# Mutating a helical minibinder against a TerB family protein

The starting design is a 64-residue minibinder of three helices, lying against a largely helical surface of a TerB family tellurite resistance protein from Acidobacteriota.

Target sequence, possibly a single domain: MLDRIRSFFGERIDPERADDPDARLRLAAAALMVEVMRADFDAAEEEKEAVLAGVRRHLGLTEGQTSELVELAESETEGSVCLYEFTRLIHESFDNARKGRLIEELWRVAFADRVLEAQEEFLIRKIARLLHLPHGDFIAARQRARARVQEGAGQ

Starting binder: SKEEEELAEFMEEFYRLIAEGKYKEAIQLAMKFLEEHPNNSESIIIASLLLFLALIRYIRRRRQ

A model of the two together, with the target as the first chain:
């Protein structure tokens, strides 16, 4: 299962650029988007296909490659692995200050329309845990984001 | 730097679109930004996660 995902990422990265960290990040991001769309059982297939076509265009994936990615993400144990691989790549690249800034930006989106979805809060907390962001940095990032959104709303 | 300035401009427009409930437009903006910045790790990471959250909102809100 994990070996299939690791092999998929290796096969989609140009062999001459196999250790290109940015290409791995783009592919991992695409896998995460596919996982989100697949997990939404209420979405019409046409809407899922439109979003996935955009992701495919950005990454240059064929329709067959996109379908293989969806099949991998449909595995019971592989859905969580896409988020894990994406956060692992971030953890390898970012120090705690950059991780804190990243988490702050996610909170800004979650607070932006004054309606915080529990699913979004859970996801942001999960990402911070997977990045091993210290709890104090996580709390500070959330408070900075809340303050920035409240200041913008008052203007 | 120019990359930092462009990222900041993207994020401010993205937040504005989200606050206005224009989730499809926010998604399109993020995808365009990712296409324009394929070799900047910070841009890839931030725009991908913002896109991820916008997708979740778009999926949940169009059921209205």
């Amino acid at each position: 299962m994990l070996d299939r995902i690791r092999s998929f990422f290796g096969e989609r990265i140009d062999p001459e650029r196999a250790d290109d960290p940015d290409a791995r990040l783009r592919l991992a991001a695409a896998a995460l988007m596919v996982e989100v769309m697949r997990a939404d059982f209420d979405a019409a297939e046409e809407e899922k296909e439109a979003v996935l076509a955009g992701v495919r265009r950005h990454l240059g994936l064929t329709e067959g490659q996109t379908s293989e990615l969806v099949e991998l993400a449909e595995s019971e144990t592989e859905g969580s692995v896409c988020l894990y691989e994406f956060t692992r790549l971030i953890h390898e690249s970012f120090d705690n200050a950059r991780k804190g800034r990243l988490i702050e930006e996610l909170w800004r989106v979650a607070f932006a329309d004054r309606v915080l979805e529990a699913q979004e809060e859970f996801l942001i907390r999960k990402i911070a845990r997977l990045l091993h962001l210290p709890h104090g940095d996580f709390i500070a990032a959330r408070q900075r984001a809340r303050a920035r959104v409240q200041e913008g709303a008052g203007q | 730097s120019k990359e930092e300035e462009e990222l900041a401009e993207f994020m401010e427009e993205f937040y504005r679109l989200i606050a206005e409930g224009k989730y499809k437009e926010a998604i399109q903006l993020a995808m365009k930004f990712l296409e324009e910045h394929p070799n900047n790790s910070e841009s890839i990471i931030i725009a991908s996660l913002l896109l991820f959250l916008a997708l979740i909102r778009y999926i949940r809100r169009r059921r209205q």

The binder's third helix makes most of the contacts. Its Ile45, Leu49, Phe52 and Leu53 meet hydrophobic target residues, including Leu32, Phe86, Leu102 and Leu106, while arginines near its end pair with target carboxylates. Helix 1 runs past target Glu105 to Ala112, and helix 2 reaches target Gly54 and His58.

All structures and binding outcomes here come from prediction rather than experiment. Each mutant is built on, and compared with, the best design so far, called the reference.

## F14K, E42D and L55H

Binder Phe14 rests on target Val109 and Leu55 on target Met33, while Glu42 only grazes target Phe94, Arg98 and Arg101. Predicted binding is reduced.

Asp42 forms a salt bridge to target Arg98 and His55 shifts to target Val36, Ala39 and Phe41, but Lys14 finds no lasting partner. Making two hydrophobic positions polar may be the cost, though the mutations cannot be separated.

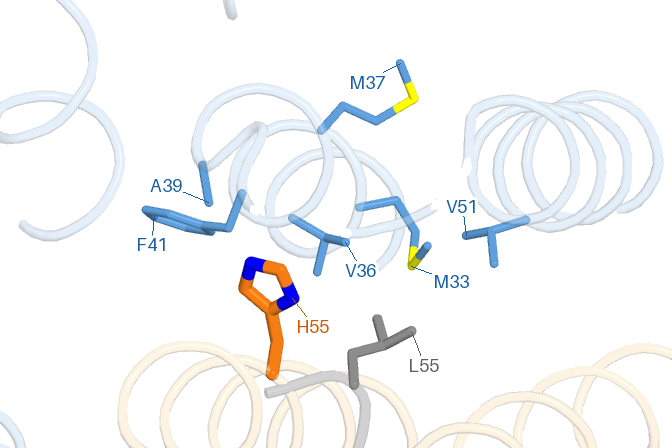
L55H near target Met33, Val36, Ala39 and Phe41, with the old side chain gray, the new one orange and target residues blue. The close-ups each come from a single predicted structure, whose polar contacts are dashed; the text counts only contacts that most of the models share.

## A19G, I44Q and R60Y

Binder Ala19 brushes target Ala112, Ile44 lies against target Asp22, Leu25 and Arg26, and Arg60 bonds to target Glu117 and Gln119. The modelled interface deteriorates.

The mutant cannot be placed reliably, so there are no new contacts to read. A helix-weakening glycine, lost hydrophobic surface or the missing charge could each contribute.

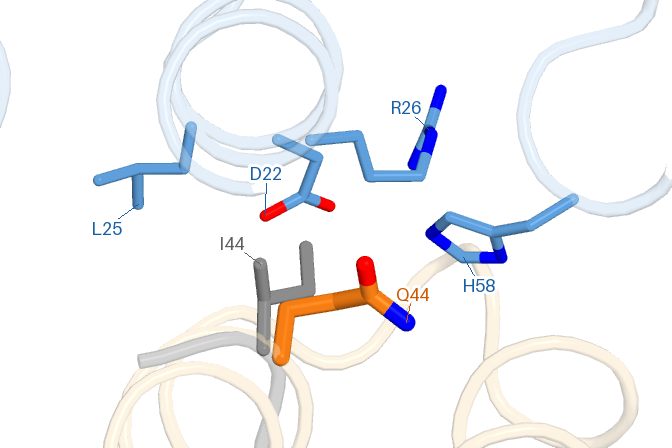
I44Q with target Asp22, Leu25, Arg26 and His58.

## E12Q

Binder Glu12 forms salt bridges with target Arg108 and Arg148. Predicted binding is unchanged by the neutral amide.

Gln12 keeps no consistent contact, suggesting that these ion pairs add little, as is common when water competes for the charges.

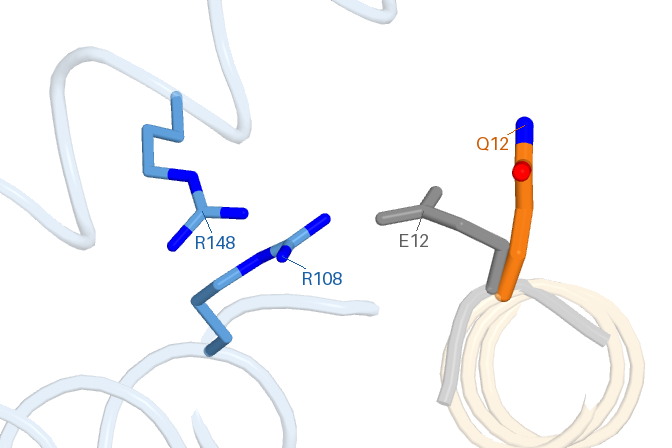
E12Q with target Arg108 and Arg148.

## R63Y

Binder Arg63 lies against target Asp42 and forms a salt bridge with it. With tyrosine here, the modelled interface holds level.

Tyr63 stays against that aspartate and hydrogen-bonds to its backbone, apparently an even trade.

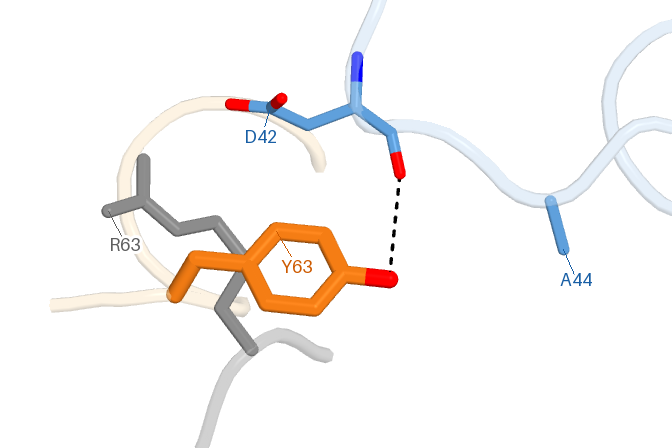
R63Y beside target Asp42 and Ala44.

## R63V

The same binder arginine, partner of target Asp42, now becomes valine. Again, predicted binding is unchanged.

Val63 makes no persistent contact, while binder Arg61 picks up target Val115. Since even the tyrosine's hydrogen bond is unnecessary, this position seems to contribute little.

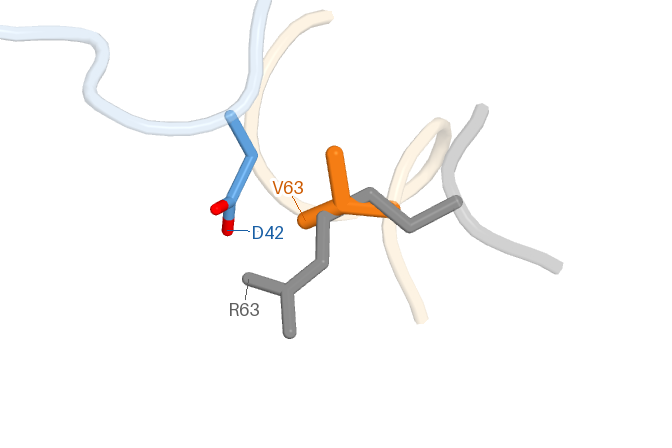
R63V with target Asp42.

## P38K, I45L and L49F

Binder Pro38 touches target Arg26 and bonds to it through the backbone. Ile45 meets target Leu25, Ile90, Phe94 and Leu102, and Leu49 meets target Phe86, Leu102 and Leu106. The combination is predicted to diminish binding.

No dependable binding arrangement emerges. Phenylalanine may crowd a well-filled site, or losing proline may loosen the loop before helix 3, but neither idea is tested alone.

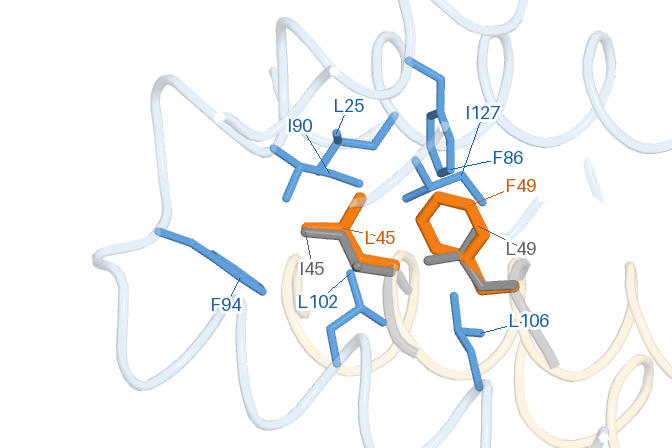
L49F and I45L among target Leu25, Phe86, Ile90, Phe94, Leu102 and Leu106.

## R61K

Binder Arg61 pairs with target Asp113 and Glu117. Lysine leaves predicted binding about where it was.

Lys61 holds neither partner steadily, while binder Arg63 gains a salt bridge to target Asp40. The charges at this end of the helix appear able to rearrange cheaply.

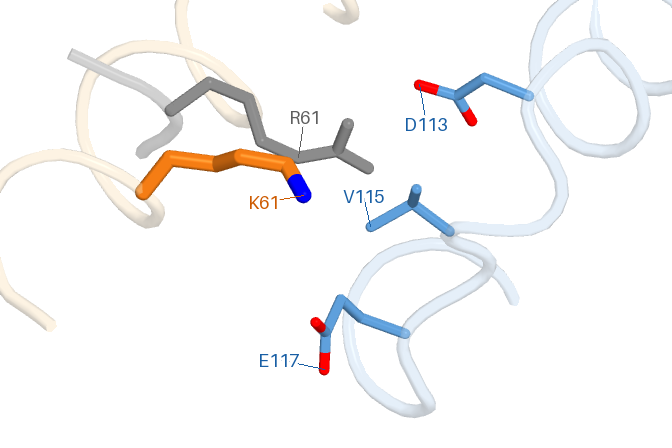
R61K with target Asp113, Val115 and Glu117.

## L55F

Binder Leu55, which sits against target Met33, is enlarged to phenylalanine. Predicted binding is reduced.

The model no longer settles on a trustworthy complex. This single mutation preserves hydrophobicity, so the ring's bulk or shape is the likely problem.

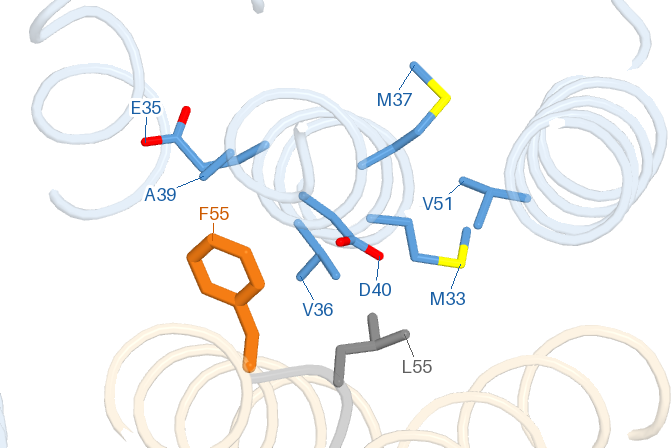
L55F near target Met33, Val36, Met37 and Val51.

## E12A, Y15W and I45L

Binder Glu12 pairs with target Arg108 and Arg148. Tyr15 hydrogen-bonds to target Glu105 and touches Arg108 and Val109, while Ile45 contacts target Leu25, Ile90, Phe94 and Leu102. Overall, the modelled interface is no better or worse.

Ala12 disengages, Leu45 keeps only target Ile90 and Phe94, and Trp15 reaches target Ala112 and Val149 while bonding to the Arg108 backbone. Gains may offset losses. Leucine is tolerated at 45 here, so it probably does not explain the earlier triple mutant's decline by itself.

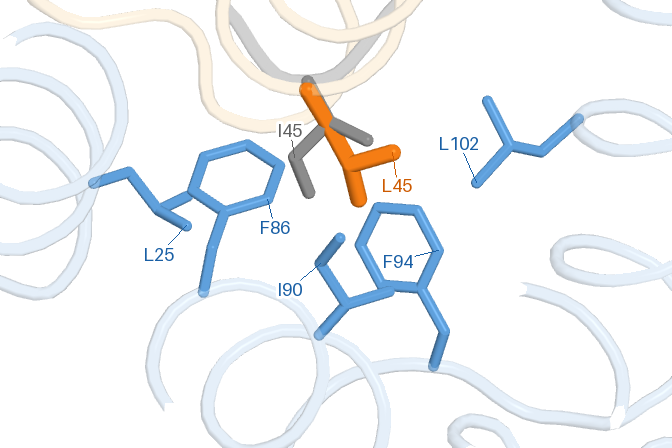
I45L with target Leu25, Phe86, Ile90, Phe94 and Leu102.

## R57K

Binder Arg57 hydrogen-bonds to the backbone of target Val109 and Ala110 and forms salt bridges with target Asp113 and Glu120. The swap is predicted to boost binding greatly, and this mutant becomes the reference.

Lys57 keeps both salt bridges, lies snugly against those acidic residues, and bonds to the backbone of target Ala110 and Val115. Its compact ammonium group probably fits this cluster of oxygens better than a broad guanidinium. Binder Tyr15 also shifts, leaving target Glu105 and Val109 for Ala112 and Val149.

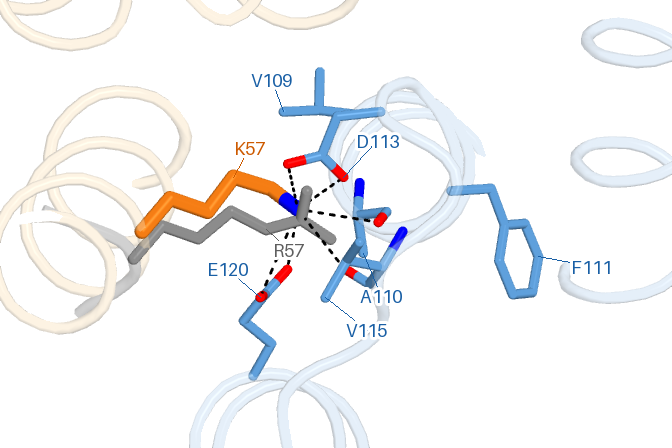
R57K among target Val109, Ala110, Asp113, Val115 and Glu120.

## I46Y, L50F and F52M

In the new reference, binder Ile46 hardly reaches target Leu102, Leu50 touches target Val109, and Phe52 contacts target Leu32, Met33, Val36 and Leu123. The modelled interface improves, and all three mutations are carried forward with Lys57.

Tyr46 spreads over target Phe94, Leu102 and Glu105 and hydrogen-bonds to the Leu102 backbone. Phe50 covers target Glu105, Leu106 and Val109, whereas Met52 retains only target Leu32. The new rings plausibly fill spare room, though no single mutation can take the credit.

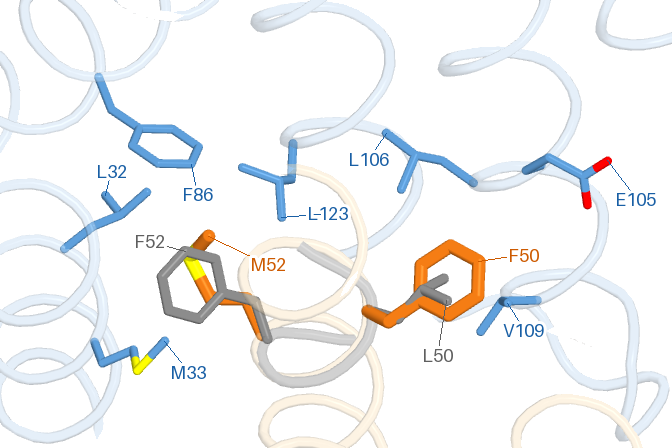
F52M and L50F with target Leu32, Met33, Glu105, Leu106, Val109 and Leu123.

## S41N

Binder Ser41 hydrogen-bonds to target Asp22. With asparagine, predicted binding is unchanged.

Asn41 bonds to target Arg24 instead, and binder Pro38 and Ile44 lose contacts with target Arg26. This edge of the interface seems to accept alternative arrangements.

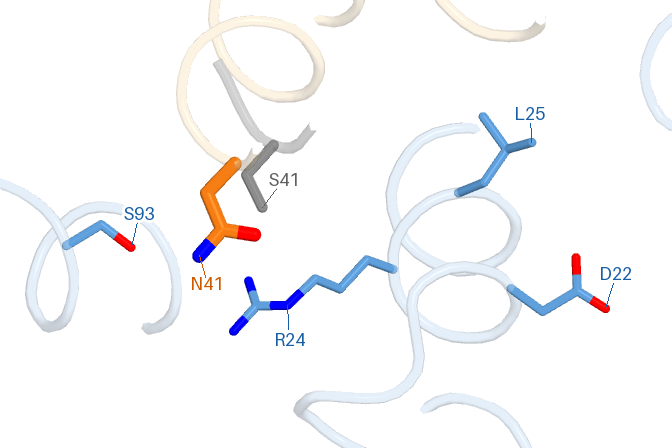
S41N with target Asp22, Arg24, Leu25 and Ser93.

## L55I

In the current reference, binder Leu55 just skims target Met37. Isoleucine makes no appreciable difference to the modelled interface.

Ile55 contacts target Val36. Set beside the phenylalanine result on the starting design, this suggests room for a leucine-sized aliphatic group but perhaps not a ring.

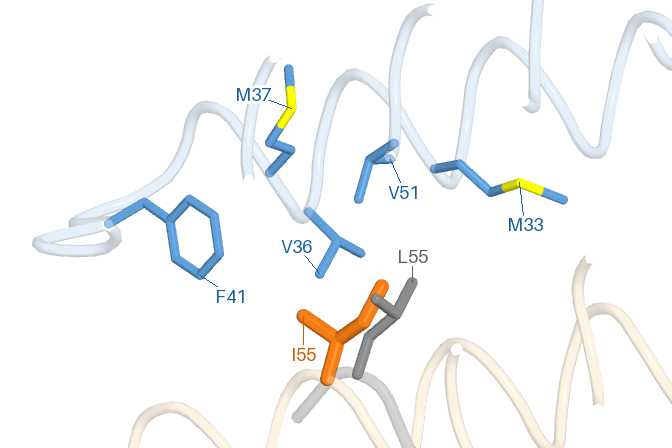
L55I near target Met33, Val36, Met37 and Phe41.

## S41F

Binder Ser41, the hydrogen-bond partner of target Asp22, now becomes a large aromatic. Predicted binding stays level.

Phe41 lies against target Leu25, Ser93 and Phe94. This packing may compensate for the lost bond, or the position may simply matter little.

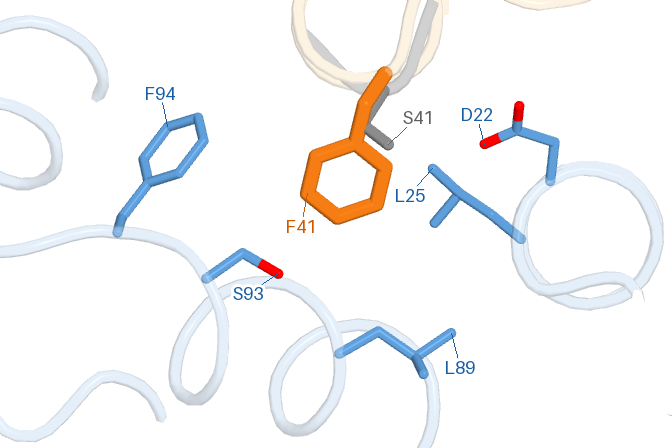
S41F with target Asp22, Leu25, Ser93 and Phe94.

## Y15L

Binder Tyr15 rests against target Arg108, Ala112 and Val149. The smaller leucine leaves predicted binding essentially unchanged.

Leu15 keeps target Arg108 and touches Val109, so moderate hydrophobic cover seems sufficient without a ring.

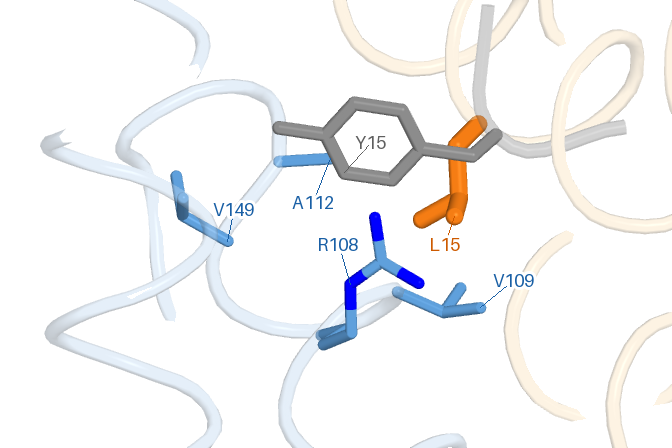
Y15L with target Arg108, Val109, Ala112 and Val149.

## Y46H, L51Q and R62Y

Binder Tyr46 covers target Phe94, Leu102 and Glu105, Leu51 touches target Met33, and Arg62 pairs with target Glu47. The modelled interface neither improves nor deteriorates.

His46 stays on target Leu102 and hydrogen-bonds to target Arg98 and Glu105. Gln51 largely withdraws, and Tyr62 leans on target Glu47. The histidine's bonds may offset lost packing, but individual effects are unresolved.

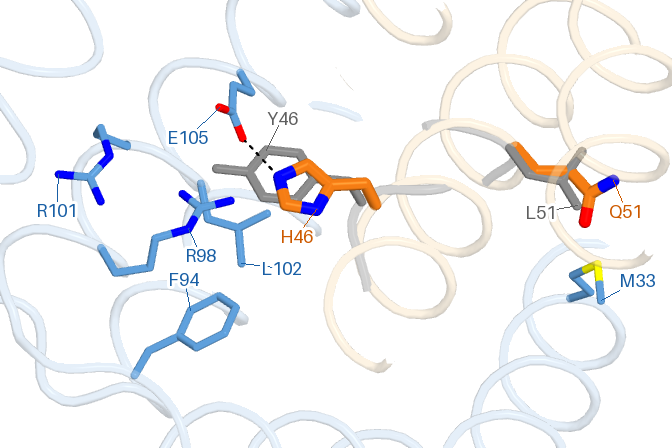
Y46H and L51Q with target Met33, Phe94, Arg98, Leu102 and Glu105.

## I44V

Binder Ile44 contacts target Asp22, Leu25 and Arg26. Trimming it to valine has no clear effect on predicted binding.

Val44 keeps only target Leu25, and binder Ser41 loses its bond to target Asp22. The contacts given up are probably peripheral.

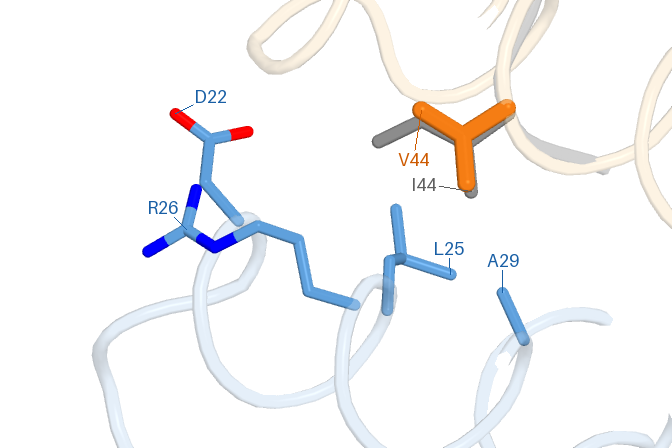
I44V with target Asp22, Leu25, Arg26 and Ala29.

## The resulting design

The best design carries I46Y, L50F, F52M and R57K. Its interface is modelled with confidence, and predicted binding is greatly improved over the start.

Final binder: SKEEEELAEFMEEFYRLIAEGKYKEAIQLAMKFLEEHPNNSESIIYASLFLMLALIKYIRRRRQ

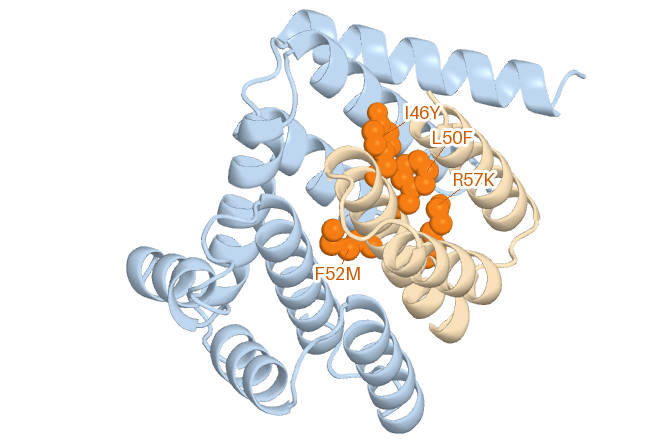
The final complex, with the target pale blue, the binder pale orange and side chains that differ from the start as orange spheres.

## What this target wants from a binder

The predictions favor a helix that lays hydrophobic side chains along the target's nonpolar surface and places a lysine in the neighbouring acidic site. Lys57 is the clearest preference: it engages target Asp113, Glu120 and nearby backbone oxygens, and does much better in the models than arginine.

Binder Ile45, Leu49 and Leu53 supply aliphatic packing against target Ile90, Phe94, Phe86, Leu102 and Leu106, although their individual importance is untested. Rings at 46 and 50, covering target Leu102 to Val109, are favored as a set with Met52, and histidine can serve at 46 in the combination tried.

The edges look permissive. Binder positions 12, 15, 41, 44 and 61 to 63 accept substitutions without predicted gain or loss, so contacts there appear less valuable.

The models favor leucine or isoleucine at binder position 55 and argue against phenylalanine. More tentatively, since these mutations appear only in combinations, they discourage polar residues at 14, 44 and 55, glycine at 19, a ring at 49, and replacing Pro38 or Arg60.